Engineer: The target is a sigma-70 family RNA polymerase sigma factor from Clostridium.

Target sequence: MKINEGNYIKELKRGKEDALNYVVDIYLPLVKGITYKILNQFGDNGLVEECINDIFVSIWKNAKKFDGDKNSFKSWIAKISKYKAIDYYRKRIKQVELSKSDVDLGNKYYIEDRIESLESKEELIKLINTLEKIDKDIFLMKFFQGMTSKKIGEIKGLSETAINNRIYRCRKKLKDKIECIKLEEALR

Starting minibinder sequence: MLTFQEFFNGEHAVAYPAKQPTFDYLKEKRGYSDEEMIFARLRHRISNWLKVAKLYKVYVAAQ

Predicted structure:
């Protein structure tokens, strides 16, 4: 039986795993948006992913209790998502408070900046990995290791001008890609 | 340009291919129930979707 827009709620209530997969594919952007908005301040992508997992488990377990139409199904998912994310938020705040009373506060100051930096850094690293090896090395030396173009040129056997030209092209290419990614995230 | 669904289902999107040997292990050696297997596959699908969504953003940015 093929799961489609007309039957996925019915089939989910019947306990069909293919319907659960369909629900994930349709609603994961909504669920991610809600959970990220509430939990991103903690700098922990694993926390967000675990919360998302629990939300879809709750949807699966409580699907038979949903008594509404397709229009209200989205609202029902949003409600489950908010309640679960708030529960995760409350549990994490309690953990942070216990950590403060125990010893080390250093990691706290990096959480929000670390999430934004880490996701951007991971995306940038994946983008950089599409570059040819020489351009990848130059970019990492310049921006992650802080080397001057002159020193990079000495290491790579290229002129400072050649290094700067390669960096300029890579920065423009990656800047355009980063701007598209940020715009797409804002529209979700 | 591919849509997200076309990208997710296409050759560009395989961040985590099917892990049938891992799922066989969970069922056969760890004794996962049918429901626990559903949740294991769900966890894998969510993880894969999140990674592919990041790759799709890079794909869109590169167009």
């Amino acid at each position: 039986m093929k799961i489609n827009e007309g039957n996925y709620i019915k089939e989910l209530k019947r306990g069909k795993e293919d319907a659960l997969n369909y629900v994930v594919d349709i609603y994961l952007p909504l669920v991610k948006g809600i959970t990220y908005k509430i939990l991103n301040q903690f700098g922990d992508n694993g926390l967000v992913e675990e919360c998302i997992n629990d939300i879809f488990v709750s949807i699966w377990k409580n699907a038979k209790k949903f008594d509404g139409d397709k229009n209200s199904f989205k609202s029902w998912i949003a409600k489950i998502s908010k309640y679960k994310a708030i529960d995760y938020y409350r549990k994490r705040i309690k953990q942070v408070e216990l950590s403060k009373s125990d010893v080390d506060l250093g990691n706290k100051y990096y959480i929000e900046d670390r999430i934004e930096s880490l996701e951007s850094k991971e995306e940038l690293i994946k983008l950089i990995n599409t570059l040819e090896k020489i351009d990848k090395d130059i970019f990492l030396m310049k921006f992650f290791q802080g080397m001057t173009s002159k020193k990079i040129g000495e290491i790579k056997g290229l002129s400072e001008t050649a290094i700067n030209n390669r960096i300029y092209r890579c920065r423009k290419k990656l800047k355009d890609k980063i701007e598209c990614i940020k715009l797409e995230e804002a529209l979700r | 340009m591919l849509t997200f669904q076309e990208f997710f289902n296409g050759e560009h999107a395989v961040a985590y291919p099917a892990k049938q040997p891992t799922f066989d292990y969970l069922k056969e050696k760890r004794g996962y129930s049918d429901e626990e297997m559903i949740f294991a596959r769900l966890r894998h699908r969510i993880s894969n979707w999140l990674k592919v969504a990041k790759l799709y953003k890079v794909y869109v940015a590169a167009q």

Analyst: All structures and binding outcomes here are computed estimates, and none has been measured.

Engineer: Is editing the binder with N9D and A13E expected to enhance or reduce affinity?

Analyst: Neither is expected, so the starting design stays. The pose shifts, but both positions, in the binder's first helix, lack steady target contact before and after.

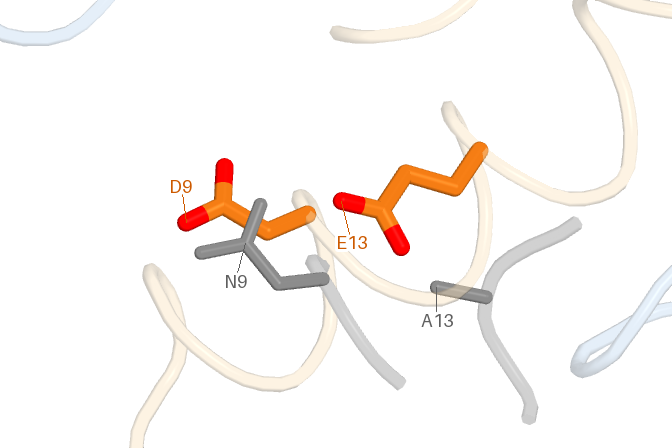
Binder edits N9D and A13E, with old side chains gray and new ones orange; target residues, otherwise blue, are too distant to appear. In every panel, a dashed line is a polar contact in that particular model; the text follows the consensus of the predictions, so the two can differ.

Engineer: Do R41K, L55M and A61P weaken or strengthen the association?

Analyst: They are predicted to weaken it. In the binder's second helix, R41 forms a salt bridge with target E17, which the shorter lysine only grazes. That may matter, but the pose is different, and proline could disturb the helix, although neither position 55 nor 61 steadily contacts the target.

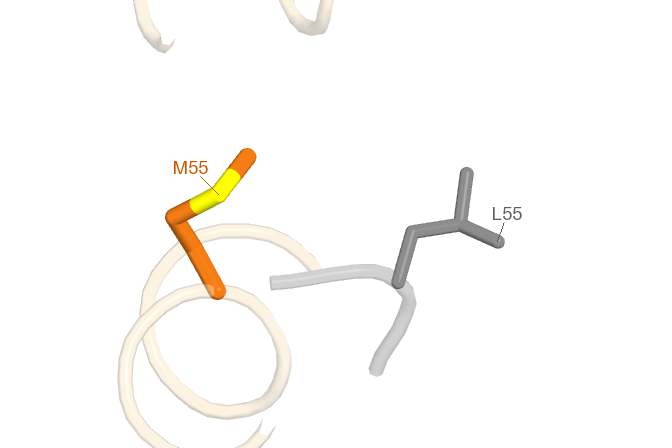
Binder edit L55M, with no target residue near enough to draw.

Engineer: What's the effect of E35L with R43I on binding?

Analyst: Negative, strongly so in the prediction. Binder position 35 skims target W60 either way. Isoleucine at 43 still rests against target N53 but loses the salt bridge to target E50, while binder L42 loses target V57. Both losses may contribute.

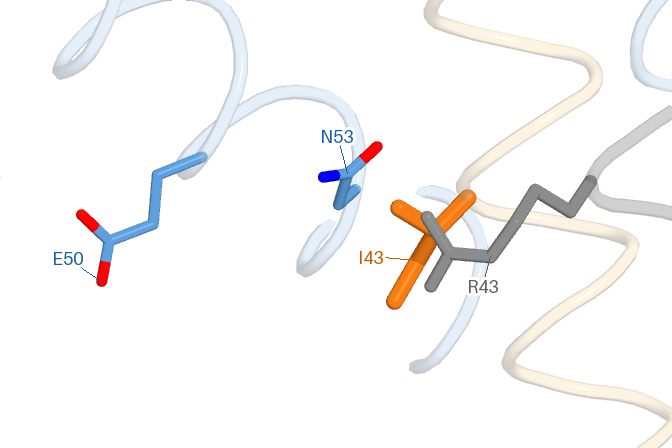
Binder edit R43I with target E50 and N53.

Engineer: Is the R41S, K54R design a stronger or weaker binder than the best design so far?

Analyst: Weaker, as modelled. Serine hydrogen-bonds to target E17 in place of the salt bridge, and binder position 54 has no steady contact either way. Together with the lysine result, this suggests that arginine's combination of reach and charge suits E17.

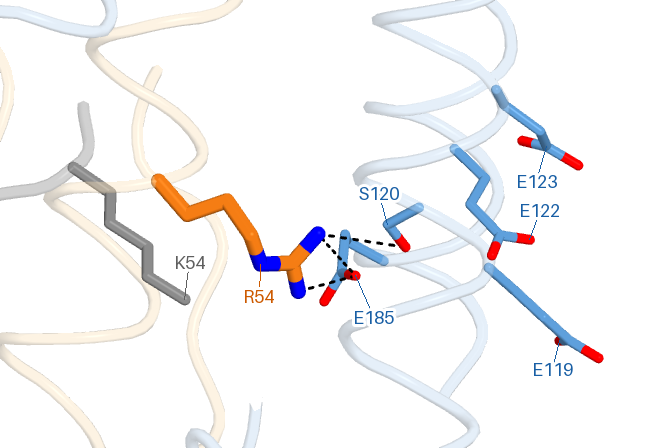
Binder edit K54R with target E119, S120, E122, E123 and E185.

Engineer: Would ordering R41M, R43K and L50F give me a better binder than I have now?

Analyst: No, a far worse one is predicted. The original arginines pair with target E17 and E50, and binder L50 sits against target K32, E49 and I52. This design cannot be placed reliably on the target, so its new contacts are unknown.

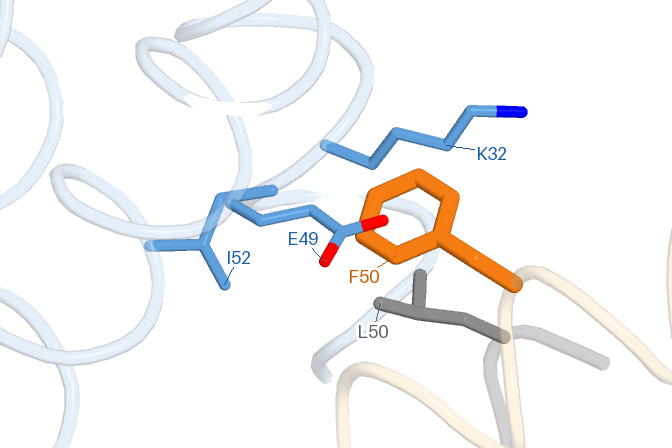
Binder edit L50F with target K32, E49 and I52.

Engineer: Are F7Y, E11Y and T22V expected to raise or lower affinity?

Analyst: They are expected to raise it, and all three carry forward. Among these first-helix residues, only Y11 reaches the target, brushing K121 and F144. As the pose shifts, binder Q5 hydrogen-bonds to target D25, binder I46 meets target L28, and binder K57 no longer sits near the like-charged target K32. The benefit may therefore be indirect.

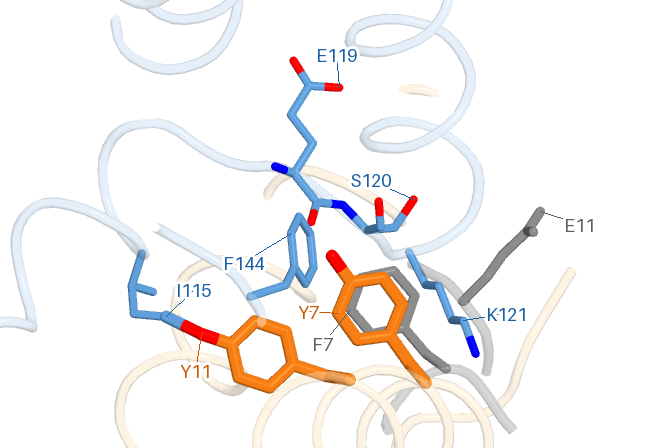
Binder edits E11Y and F7Y with target I115, E119, S120, K121 and F144.

Engineer: Does A13E with W49R loosen or tighten the association?

Analyst: The prediction is that it loosens it. Binder W49 lies against target L28 and P29. In a different pose, arginine keeps L28 and gains a salt bridge to target D25, but loses P29. Binder E13 finds no steady partner. A charge pair may be a poor trade for a broad ring on this nonpolar patch.

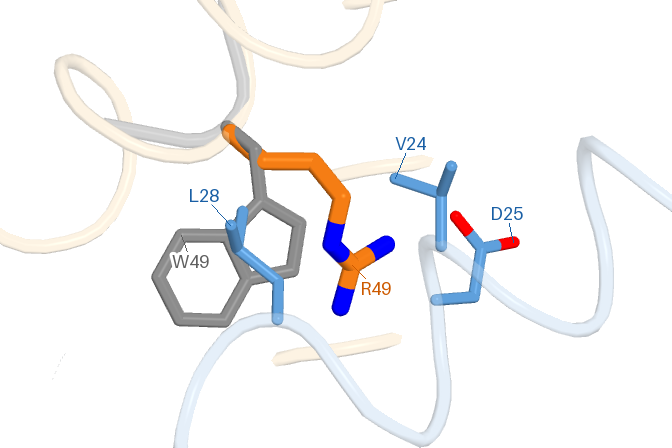
Binder edit W49R with target V24, D25 and L28.

Engineer: How do N9D, F39L and W49R affect binding?

Analyst: Negatively, by prediction. Binder R49 again trades target P29 for D25, binder L39 keeps target V57 but loses W60 and K61, and binder D9 has no steady contact. Other contacts rearrange, and binder Q5 loses its hydrogen bond. W49R is a recurring suspect, though it is not isolated.

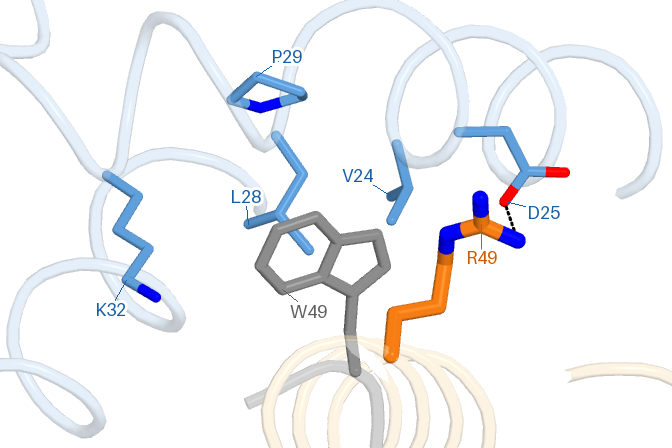
Binder edit W49R with target V24, D25, L28, P29 and K32.

Engineer: Is the Y7N, F8G, E35D design stronger or weaker than the best design so far?

Analyst: Its computed binding is much weaker, in a different pose. Binder E35 hydrogen-bonds to target W60, a bond the shorter aspartate loses. Glycine removes binder F8's light touch on target D25 and may destabilize the first helix. Binder position 7 has no steady contact in either design.

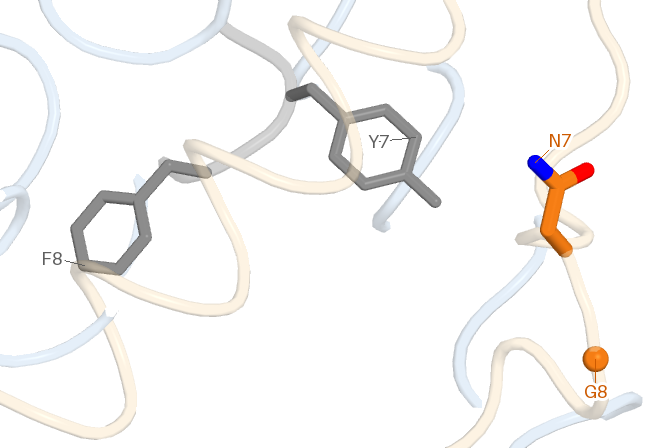
Binder edits Y7N and F8G, with no target residue near enough to draw.

Engineer: Would I get a better binder by ordering L42Y with W49F?

Analyst: No, it is predicted to be far worse, and no trustworthy pose emerges. Binder L42 normally nestles among target L20, F56 and V57, where a larger, more polar tyrosine might fit badly. The binder ring covering target L28 and P29 also shrinks, so the cause is uncertain.

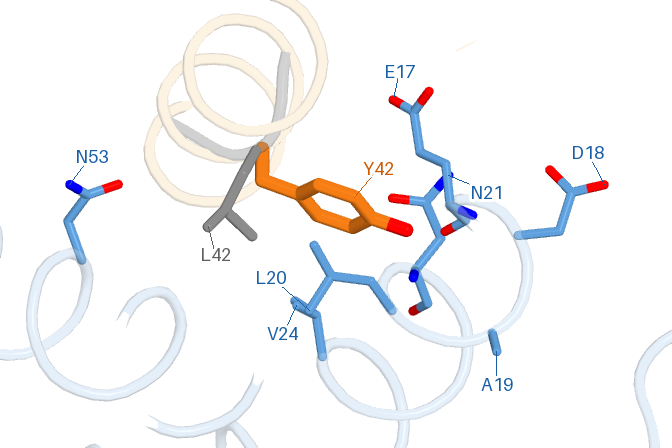
Binder edit L42Y overlaid on the earlier pose, with target residues including L20, N21, V24 and N53.

Engineer: Should I expect F39L with H44F to enhance or reduce affinity?

Analyst: Expect it to enhance affinity, so both edits are kept. Binder L39 holds target V57 while giving up W60 and K61, and binder E35 settles against that W60 as the pose shifts. Binder position 44 has no steady contact before or after. These contacts do not clearly explain the gain.

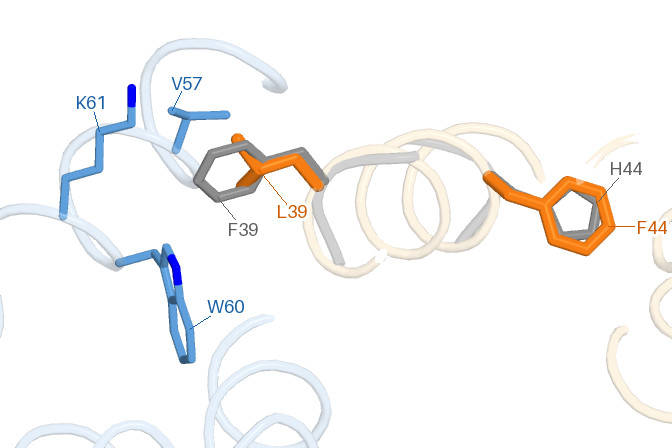
Binder edits F39L and H44F with target V57, W60 and K61.

Engineer: Does A13E with W49F weaken or strengthen the association?

Analyst: It weakens the modelled association. Binder F49 retains target L28 and P29 and adds D25, while binder E13 has no steady contact. With the shifted pose, binder L50 gains target L28, but binder Y11 loses target F144. Tryptophan may seat the binder better, though the contacts leave that open.

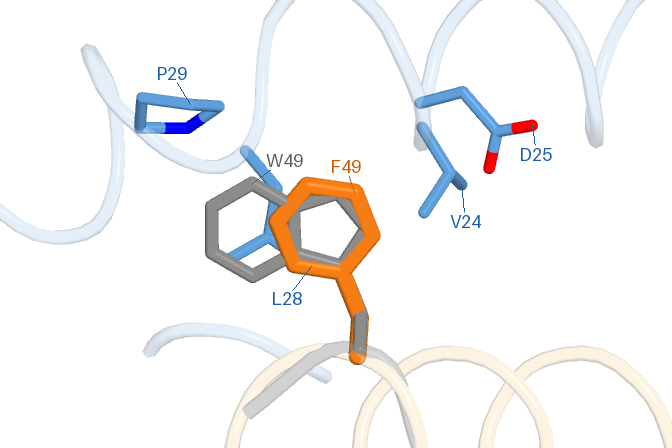
Binder edit W49F with target V24, D25, L28 and P29.

Engineer: What's the effect of Y7V with V22F?

Analyst: Neutral, as predicted, so neither is kept. In the best design so far, binder Y7 leans on target F144 and hydrogen-bonds to its backbone, whereas valine only brushes target F144 and Q145. New contacts from binder L55 to target F144 and binder V58 to target I125 may compensate. Binder position 22 still lacks a steady partner.

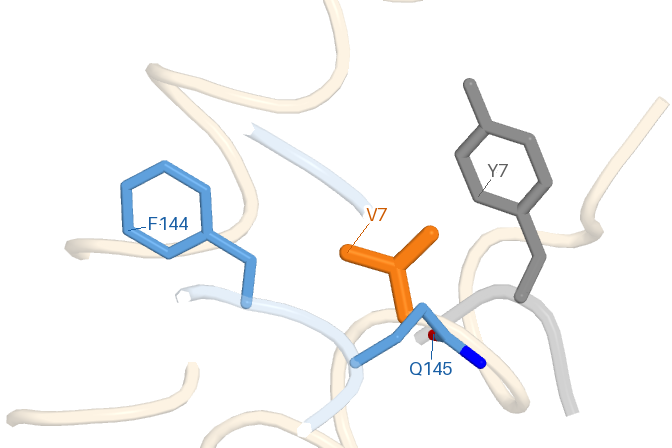
Binder edit Y7V with target F144 and Q145.

Engineer: Do K19G, R30Q and L39P make a stronger or weaker binder than the best design so far?

Analyst: A much weaker one is expected. Binder positions 19 and 30 make no steady contact either way. Proline at 39 exchanges target V57 for W60, binder E35 loses its hydrogen bond to that tryptophan, and binder R45 loses target V24. Proline and glycine both tend to destabilize helices, which may contribute.

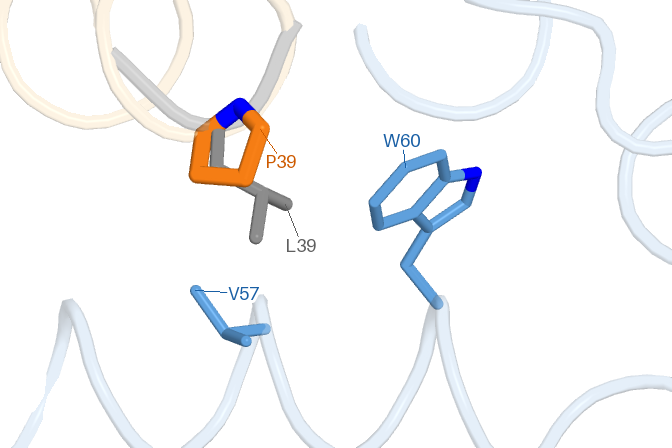
Binder edit L39P with target V57 and W60.

Engineer: Would ordering A13E with P17A give me a better binder?

Analyst: Yes, a better one is predicted, and both edits are kept. Neither position had a steady contact, but binder E13 now lies against target F143 and forms a salt bridge with target R171, while binder A17 grazes target K175. Earlier designs with A13E lack these contacts. Removing proline may help present the glutamate, though the other residues differ between those designs too.

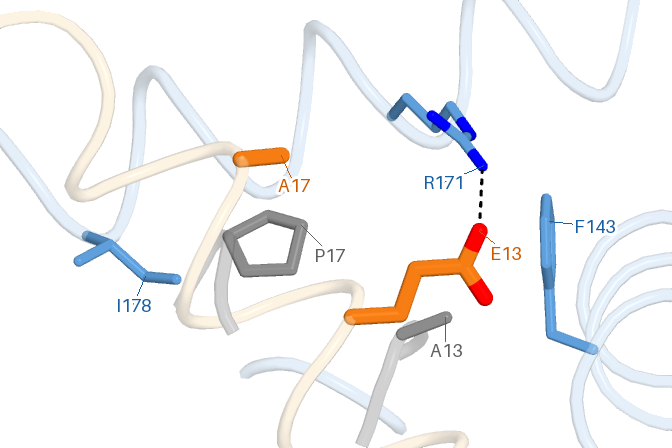
Binder edits A13E and P17A with target F143, R171 and I178.

Engineer: Which design is best overall?

Analyst: That one, carrying F7Y, E11Y, A13E, P17A, T22V, F39L and H44F. It is predicted to bind far better than the start, with a confidently modelled interface.

Final sequence: MLTFQEYFNGYHEVAYAAKQPVFDYLKEKRGYSDEEMILARLRFRISNWLKVAKLYKVYVAAQ

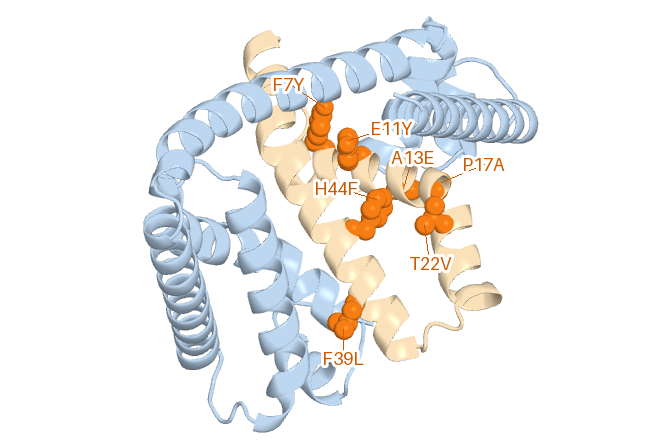
The final complex, with the target pale blue, the binder pale orange and side chains changed from the start as orange spheres.

Engineer: What does this target want from a binder?

Analyst: The predictions favor a hydrophobic face on the binder's second helix: I38 against target W60, L39 against target V57, L42 and I46 around target F56, W49 over target L28 and P29, and L50 against target I52. Long charged side chains border it, with binder R41 and R45 pairing with target E17 and D25, binder R43 meeting target N53, and binder E35 hydrogen-bonding to target W60.

On the first helix, they favor glutamate at 13 for target R171, together with alanine at 17. Binder Y7 rests on target F144, although valine there is tolerated alongside V22F.

They disfavor designs that replace binder R41, R43 or W49, put tyrosine at 42 or proline at 39, or shorten E35. Each of those edits comes with others, so the cautions are inferences, best supported where different replacements fare badly, as at 41 and 49.